# Antibody variants against Streptococcus pyogenes SPy_0397

Our target is UPF0298 protein SPy_0397/M5005_Spy0329 from Streptococcus pyogenes serotype M1.

Target sequence: MFQKQERIGLVVYLYYNRDARKLSKFGDLYYHSKRSRYLIIYINKNDLDTKLEEMRRLKCVKDIRPSAFDDIDRQFVGNLHRDETNNHQKG

Starting Fv, numbered sequentially along its heavy (H:) and light (L:) chains: VH: QITLKESGPTLVKPTQTLTLTCTVSGFSLTDYSVNWIRQPPGKALEWLGVIFIDDDKKYNAAFMSRLTITKDNSKNQVVLTMNNMDPVDTATYYCARGMMEDGGGGFDYWGQGTLVTVSS VL: DIQMTQSPSSLSASVGDRVTITCKASQDVDDDVAWYQQKPGKAPKLLIYDADNRFTGVPDRFSGSGYGTDFTFTISSLQPEDIATYFCQQGDSVPLTFGQGTKLEIK

Predicted starting complex, target first:
Amino acid sequence: MFQKQERIGLVVYLYYNRDARKLSKFGDLYYHSKRSRYLIIYINKNDLDTKLEEMRRLKCVKDIRPSAFDDIDRQFVGNLHRDETNNHQKG
Amino acid sequence: QITLKESGPTLVKPTQTLTLTCTVSGFSLTDYSVNWIRQPPGKALEWLGVIFIDDDKKYNAAFMSRLTITKDNSKNQVVLTMNNMDPVDTATYYCARGMMEDGGGGFDYWGQGTLVTVSS
Amino acid sequence: DIQMTQSPSSLSASVGDRVTITCKASQDVDDDVAWYQQKPGKAPKLLIYDADNRFTGVPDRFSGSGYGTDFTFTISSLQPEDIATYFCQQGDSVPLTFGQGTKLEIK
């Protein structure tokens, strides 16, 4: 009866870095490359189709691709929330 | 001084193709997006589409099948092409500059607009 | 498409009055709402961006507020030159959409 909450990672490309603030409502922000103007966000797999459609309608979203971190479990996501400095990595 | 100016034909016949040129000054098309918006007489503004700094484009789905936006950064020109014009497309057509990272999705500078009449 | 519904559609007020216009988005647009003034035969002029920021050169009597779906535009003390139609616009989602406008007249 109990199951892991499966998460999928997405790479969301933006036209402008400021618009990253619009994406936080869709999932957990893992990384923001300001040089390359993309985000990596994690969302629940059960929300994927709905949230992809919503994100693709945004003016600020250029492209969305799957991330190499597709199968992050619940325990890993909890660790990301404790590390405030992991949001900075040059792209 | 930041300016945008629309130019092109003011009268077209039904089924013809409209081509409008937006000439910009005081800013670079490599730094700011440009949008096309129209206003039918006495009606609300309608957004047609945008061309971004990297030549990527987004269009209003209602016009997507007959609408093309292109630009030439070195000539400071943005071009709207709309096929198969109909009398309902009679409107004032504007080009407008998208606000950069500081201003969201608003339009800070507009051209004066050009009235395009579609009639037989 | 996100619909922007303005209220009222027209308004008559006296010089010195406080004028309030509202705009409701059919879906969440964060703070990505702009307000414009348009006079007959002229292009719109940007007054407010990101719901509550005055654009350069806009007098202090113009202000805005809101987040999500409910937005308010206010003229604190109406002046004769403020006769115009006022529009809201969401910039969040394609297609970008405008309210139908509020015609403002002075008694």

Every structure here is modeled, so every effect on binding is a prediction rather than a measurement.

## Variant 1

H:Ser33 grazes target Tyr16, and H:Gly104 grazes Arg18 and Lys59. Does mutating H:Ser33 to Glu and H:Gly104 to Pro cost us anything?

Probably, in predicted binding. H:Glu33 finds no steady partner, the pose shifts, and L:Asp28 loses its salt bridge to target Lys25. Proline may constrain the loop, but this pair cannot separate the two effects.

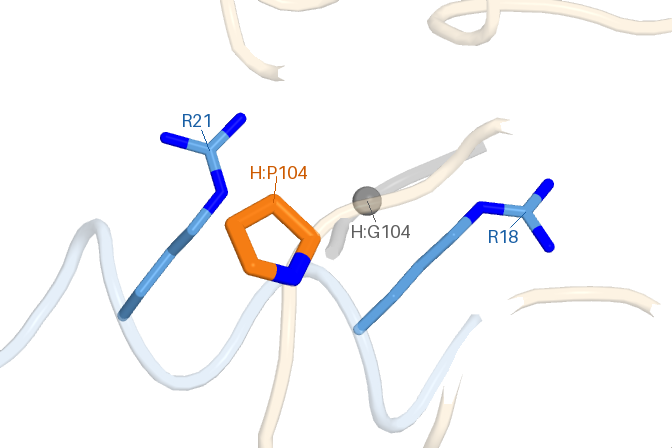
H:Gly104 to Pro, with the old binder overlaid on the new pose: old residue gray, new orange, target Arg18 and Arg21 blue. Here and below, any dashes link polar atoms that lie close in one sampled model; only those that persist from model to model count as bonds in the text.

## Variant 2

H:Ile53 brushes target Tyr16 and Arg37, while L:Val94 rests against Lys59 and shares a backbone hydrogen bond with Arg57. May I ask whether H:Ile53 to Trp with L:Val94 to Glu loosens the hold?

Yes, the predicted hold is far weaker, and no reliable pose emerges. Added bulk or a charge at a packing position could be responsible.

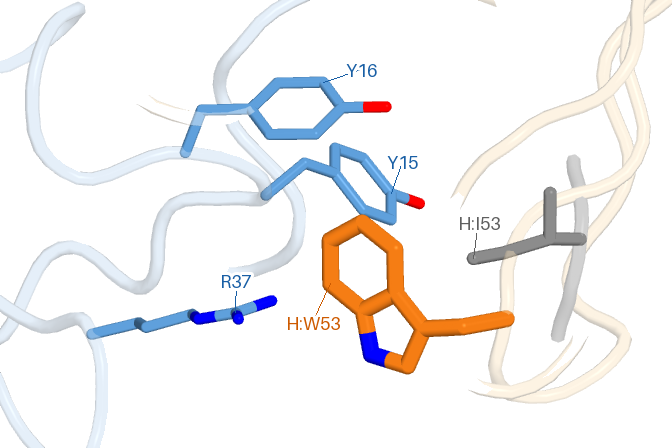
H:Ile53 to Trp, with target Tyr15, Tyr16 and Arg37.

## Variant 3

L:Gln27 scarcely reaches target Arg57. Should L:Gln27 to Tyr bind worse than the reference, our best design so far?

No, it is predicted to bind slightly better, and becomes the reference. The tyrosine hydrogen-bonds to target Glu54, plausibly because its ring holds a hydroxyl within reach of that helix.

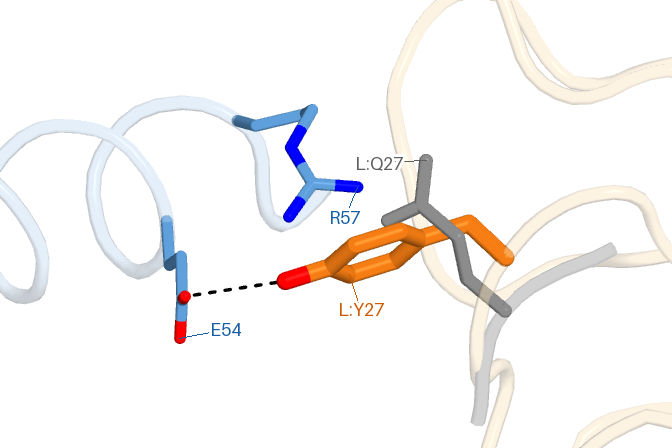
L:Gln27 to Tyr, with target Glu54 and Arg57.

## Variant 4

Does L:Tyr27 to Asp, replacing that partner of target Glu54, improve complementarity?

No, computed binding is about unchanged, and tyrosine stays. Aspartate forms a salt bridge with target Arg57 instead, so one polar contact seems to substitute for another.

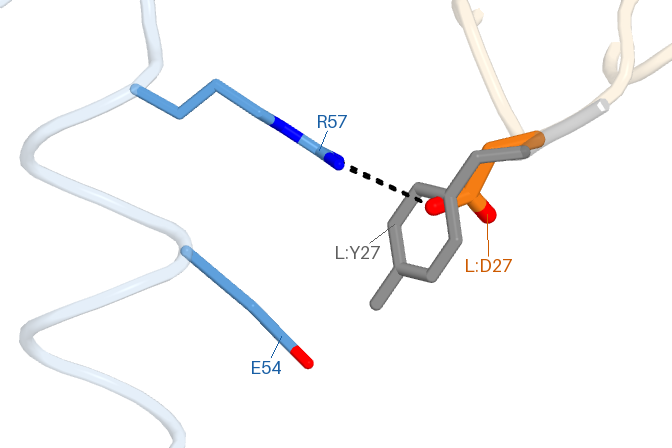
L:Tyr27 to Asp, with target Glu54 and Arg57.

## Variant 5

H:Lys58 hydrogen-bonds to the target backbone at Leu58, Lys59 and Val61, and L:Asp30 pairs with Lys25. Is H:Lys58 to Asn with L:Asp30 to Glu a neutral change?

No, it is predicted to be highly detrimental. L:Glu30 keeps its salt bridge, but H:Asn58 loses the backbone bonds, and light-chain bridges elsewhere disappear. Asparagine is probably too short, though neither mutation is isolated.

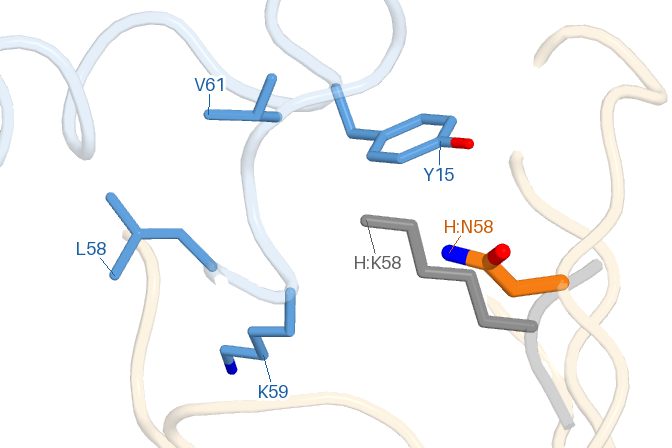
H:Lys58 to Asn, with target Tyr15, Leu58, Lys59 and Val61.

## Variant 6

H:Asp54 lies against target Tyr15 and forms a salt bridge with Lys62. Does H:Asp54 to Ile cost us anything?

No, predicted binding holds, and the reference stands. Isoleucine packs against both residues, and H:Met100 gains contacts, which may offset the missing bridge.

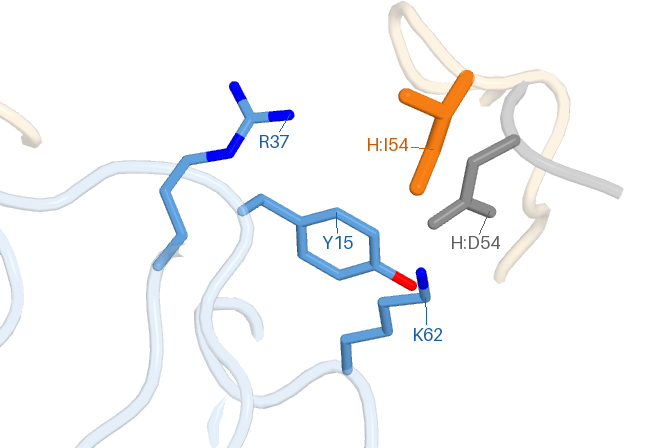
H:Asp54 to Ile, with target Tyr15, Arg37 and Lys62.

## Variant 7

Does H:Lys58 to Ile, replacing the lysine bonded to the target backbone at Leu58, Lys59 and Val61, reduce the hold?

Yes, the modeled hold is greatly reduced, with no dependable pose. Isoleucine's side chain cannot donate hydrogen bonds; together with asparagine's result, this suggests the site needs both reach and a donor.

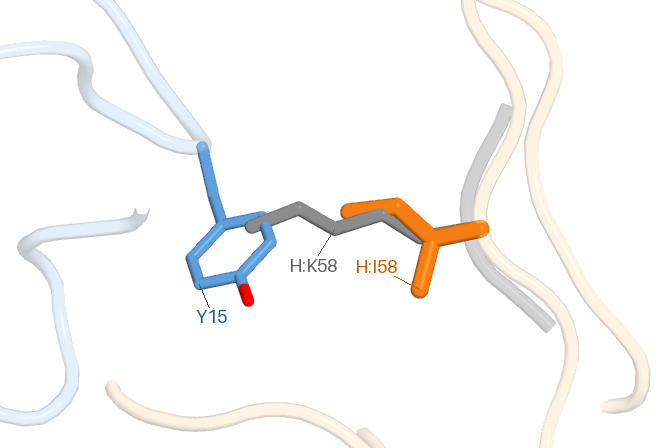
H:Lys58 to Ile, with target Tyr15 and the old binder overlaid on the new pose.

## Variant 8

H:Gly105 only skims target Lys59. As we choose what to keep, should we expect H:Gly105 to Glu to bind worse?

No, we expect about the same as the reference, which stays. Glutamate bridges to target Lys59 but approaches Asp19, so attraction and repulsion may cancel.

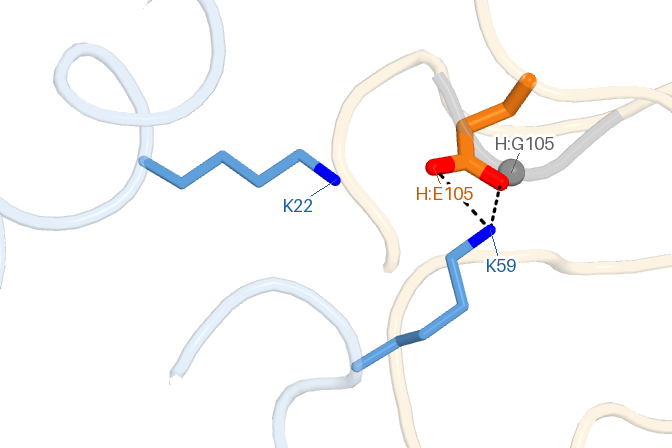
H:Gly105 to Glu, with target Lys22 and Lys59.

## Variant 9

At that same glycine near target Lys59, does H:Gly105 to Tyr improve the fit?

No, predicted binding worsens slightly. Tyrosine packs against target Asp19 and hydrogen-bonds to it, while H:Lys58 stops packing against Lys59. These contacts do not clearly explain the decline.

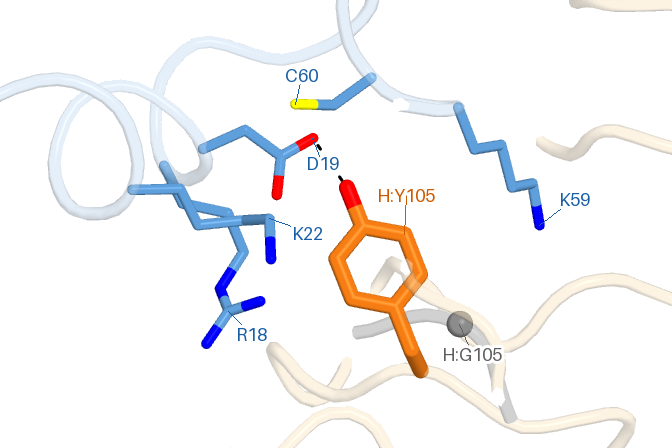
H:Gly105 to Tyr, with target Arg18, Asp19, Lys22 and Lys59.

## Variant 10

H:Glu101 leans on target Tyr16. Is H:Glu101 to Tyr neutral?

Yes, about neutral in the model, so glutamate stays. Tyrosine packs against target Arg18 and bonds to it through its own backbone, apparently an even exchange.

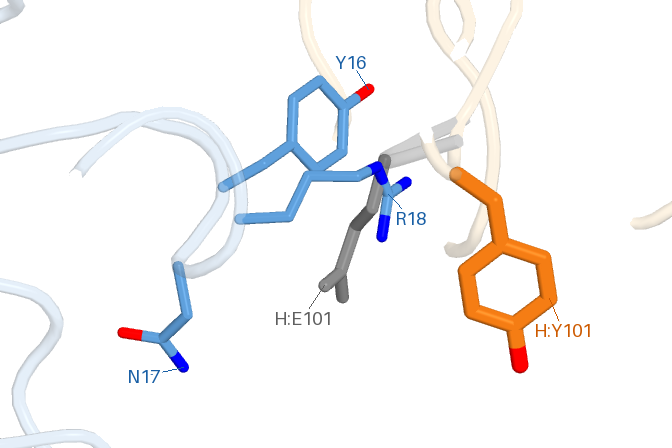
H:Glu101 to Tyr, with target Tyr16, Asn17 and Arg18.

## Variant 11

H:Glu101 still contacts target Tyr16, and L:Tyr27 bonds to Glu54. Is there a cost to combining H:Glu101 to Asp with L:Tyr27 to Gln?

Yes, predicted binding falls. H:Asp101 bonds to the target backbone but sits near negatively charged Asp19, and L:Gln27 bonds to Arg57 in place of Glu54. Repulsion, the missing tyrosine and lost light-chain salt bridges may all contribute.

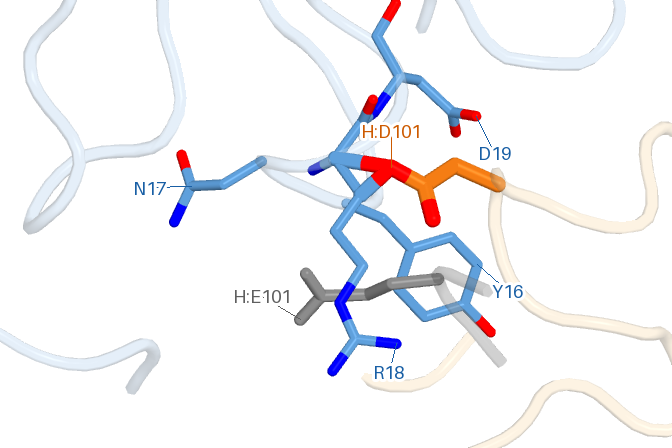
H:Glu101 to Asp, with target Tyr16, Asn17, Arg18 and Asp19.

## Variant 12

H:Ser33 has only slight contact with target Tyr16. Does H:Ser33 to Glu alone loosen the hold?

No, the predicted hold becomes far firmer, and this is our new reference. Glutamate hydrogen-bonds to target Tyr16 and forms a salt bridge with Lys59, probably supplying reach and charge that serine lacks. That points to H:Pro104 as the problem in variant 1.

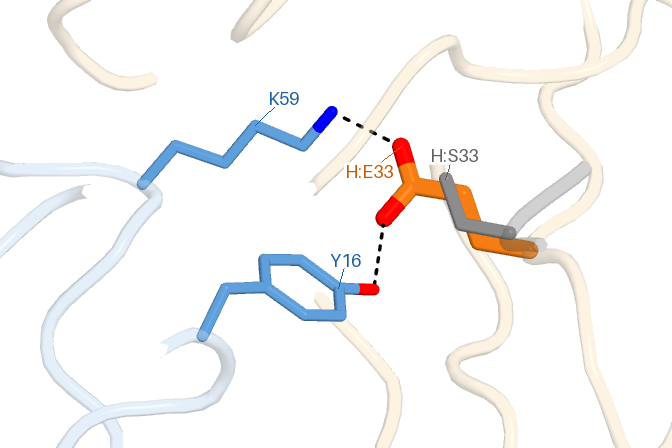
H:Ser33 to Glu, with target Tyr16 and Lys59.

## Variant 13

H:Ile53 brushes target Arg37, and L:Ser93 rests against Arg57. Should H:Ile53 to Pro with L:Ser93 to Tyr bind worse than the reference?

No, it is expected to bind better, and both mutations carry forward. L:Tyr93 hydrogen-bonds to target Lys25 and Glu54 and lies across Glu54, Arg57 and Leu58, while H:Pro53 just grazes Tyr16. The ring's broad contact may help, but we cannot divide the credit.

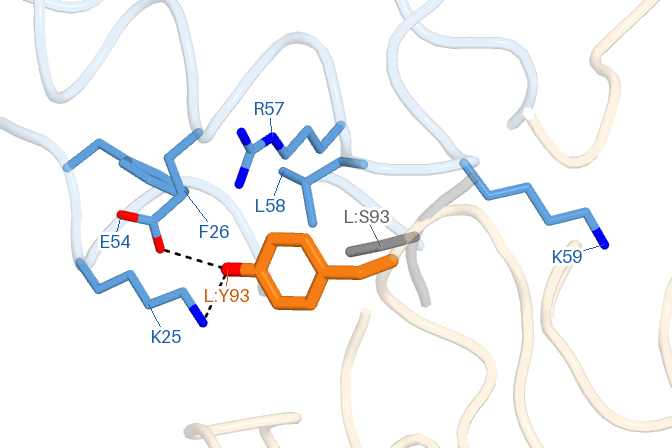
L:Ser93 to Tyr, with target Lys25, Glu54, Arg57 and Leu58.

## Variant 14

L:Asp92 forms a salt bridge with target Lys22 and a backbone hydrogen bond with Lys59. Does L:Asp92 to Ile improve complementarity?

No, modeled binding is essentially unchanged, and the reference stays. Isoleucine keeps the backbone bond and packs against target Lys22 and Leu58, so nonpolar contact seems to compensate for the bridge.

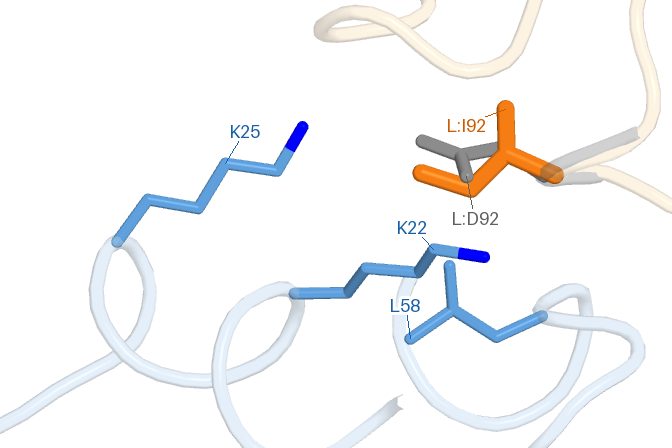
L:Asp92 to Ile, with target Lys22, Lys25 and Leu58.

## Variant 15

L:Asp50 forms salt bridges with target Arg18 and Arg21. Is L:Asp50 to Trp neutral?

Yes, it is predicted to be roughly neutral, and we keep aspartate. Tryptophan lies against both arginines; aromatic rings suit their flat, charged ends, which may repay the lost bridges.

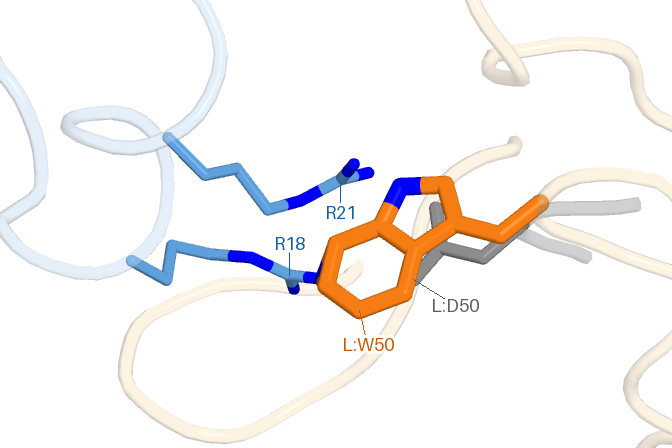
L:Asp50 to Trp, with target Arg18 and Arg21.

## Variant 16

H:Met100 skims target Tyr16, and L:Asp92 still pairs with Lys22. Do H:Met100 to Gly and L:Asp92 to Leu cost us anything?

No, predicted binding gains slightly, and we keep both. L:Leu92 packs against target Lys22 and Leu58 and retains the backbone bond, while H:Gly100 makes little contact. Since isoleucine made similar contacts without a gain, leucine's shape or glycine's flexibility could be the difference.

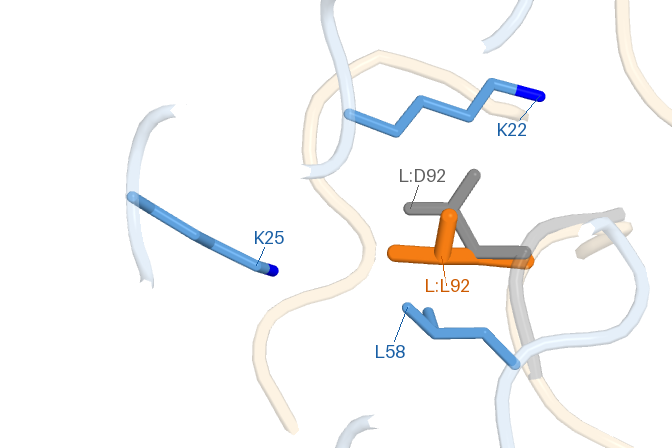
L:Asp92 to Leu, with target Lys22, Lys25 and Leu58.

## What does this target want?

Variant 16 is the best overall, predicted to bind far better than the start. It carries H:Glu33, H:Pro53, H:Gly100, L:Tyr27, L:Leu92 and L:Tyr93.

Final sequence: VH: QITLKESGPTLVKPTQTLTLTCTVSGFSLTDYEVNWIRQPPGKALEWLGVIFPDDDKKYNAAFMSRLTITKDNSKNQVVLTMNNMDPVDTATYYCARGMGEDGGGGFDYWGQGTLVTVSS VL: DIQMTQSPSSLSASVGDRVTITCKASYDVDDDVAWYQQKPGKAPKLLIYDADNRFTGVPDRFSGSGYGTDFTFTISSLQPEDIATYFCQQGLYVPLTFGQGTKLEIK

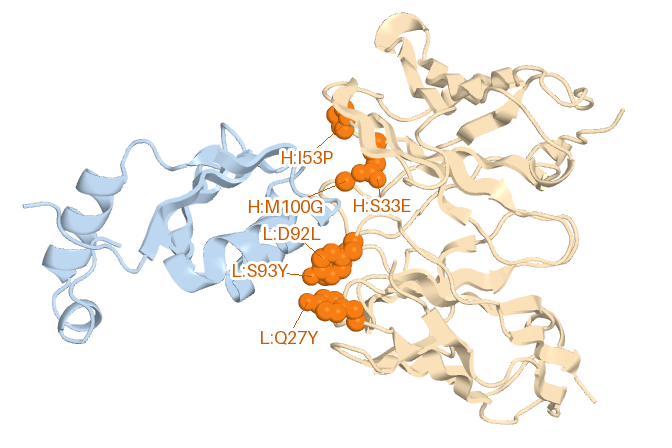
The final complex, target pale blue and binder pale orange, with side chains that differ from the start as orange spheres.

The predictions favor surrounding the target loop that holds Lys59: glutamate at H:33 to meet its charge, lysine at H:58 to bond to its backbone, and nonpolar packing from H:Phe52, L:Val94 and L:Leu96. They also favor tyrosines facing target Glu54 at L:27 and, tested only alongside H:Pro53, at L:93.

Light-chain aspartates face the target's basic helix from Arg18 to Lys25, yet individual salt bridges appear replaceable: hydrophobic side chains do about as well at L:50 and L:92, as at H:54 opposite target Lys62.

The predictions argue against replacing H:Lys58, putting proline at H:104 and, mildly, tyrosine at H:105. They also disfavor combining H:Trp53 with L:Glu94, or H:Asp101 with L:Gln27.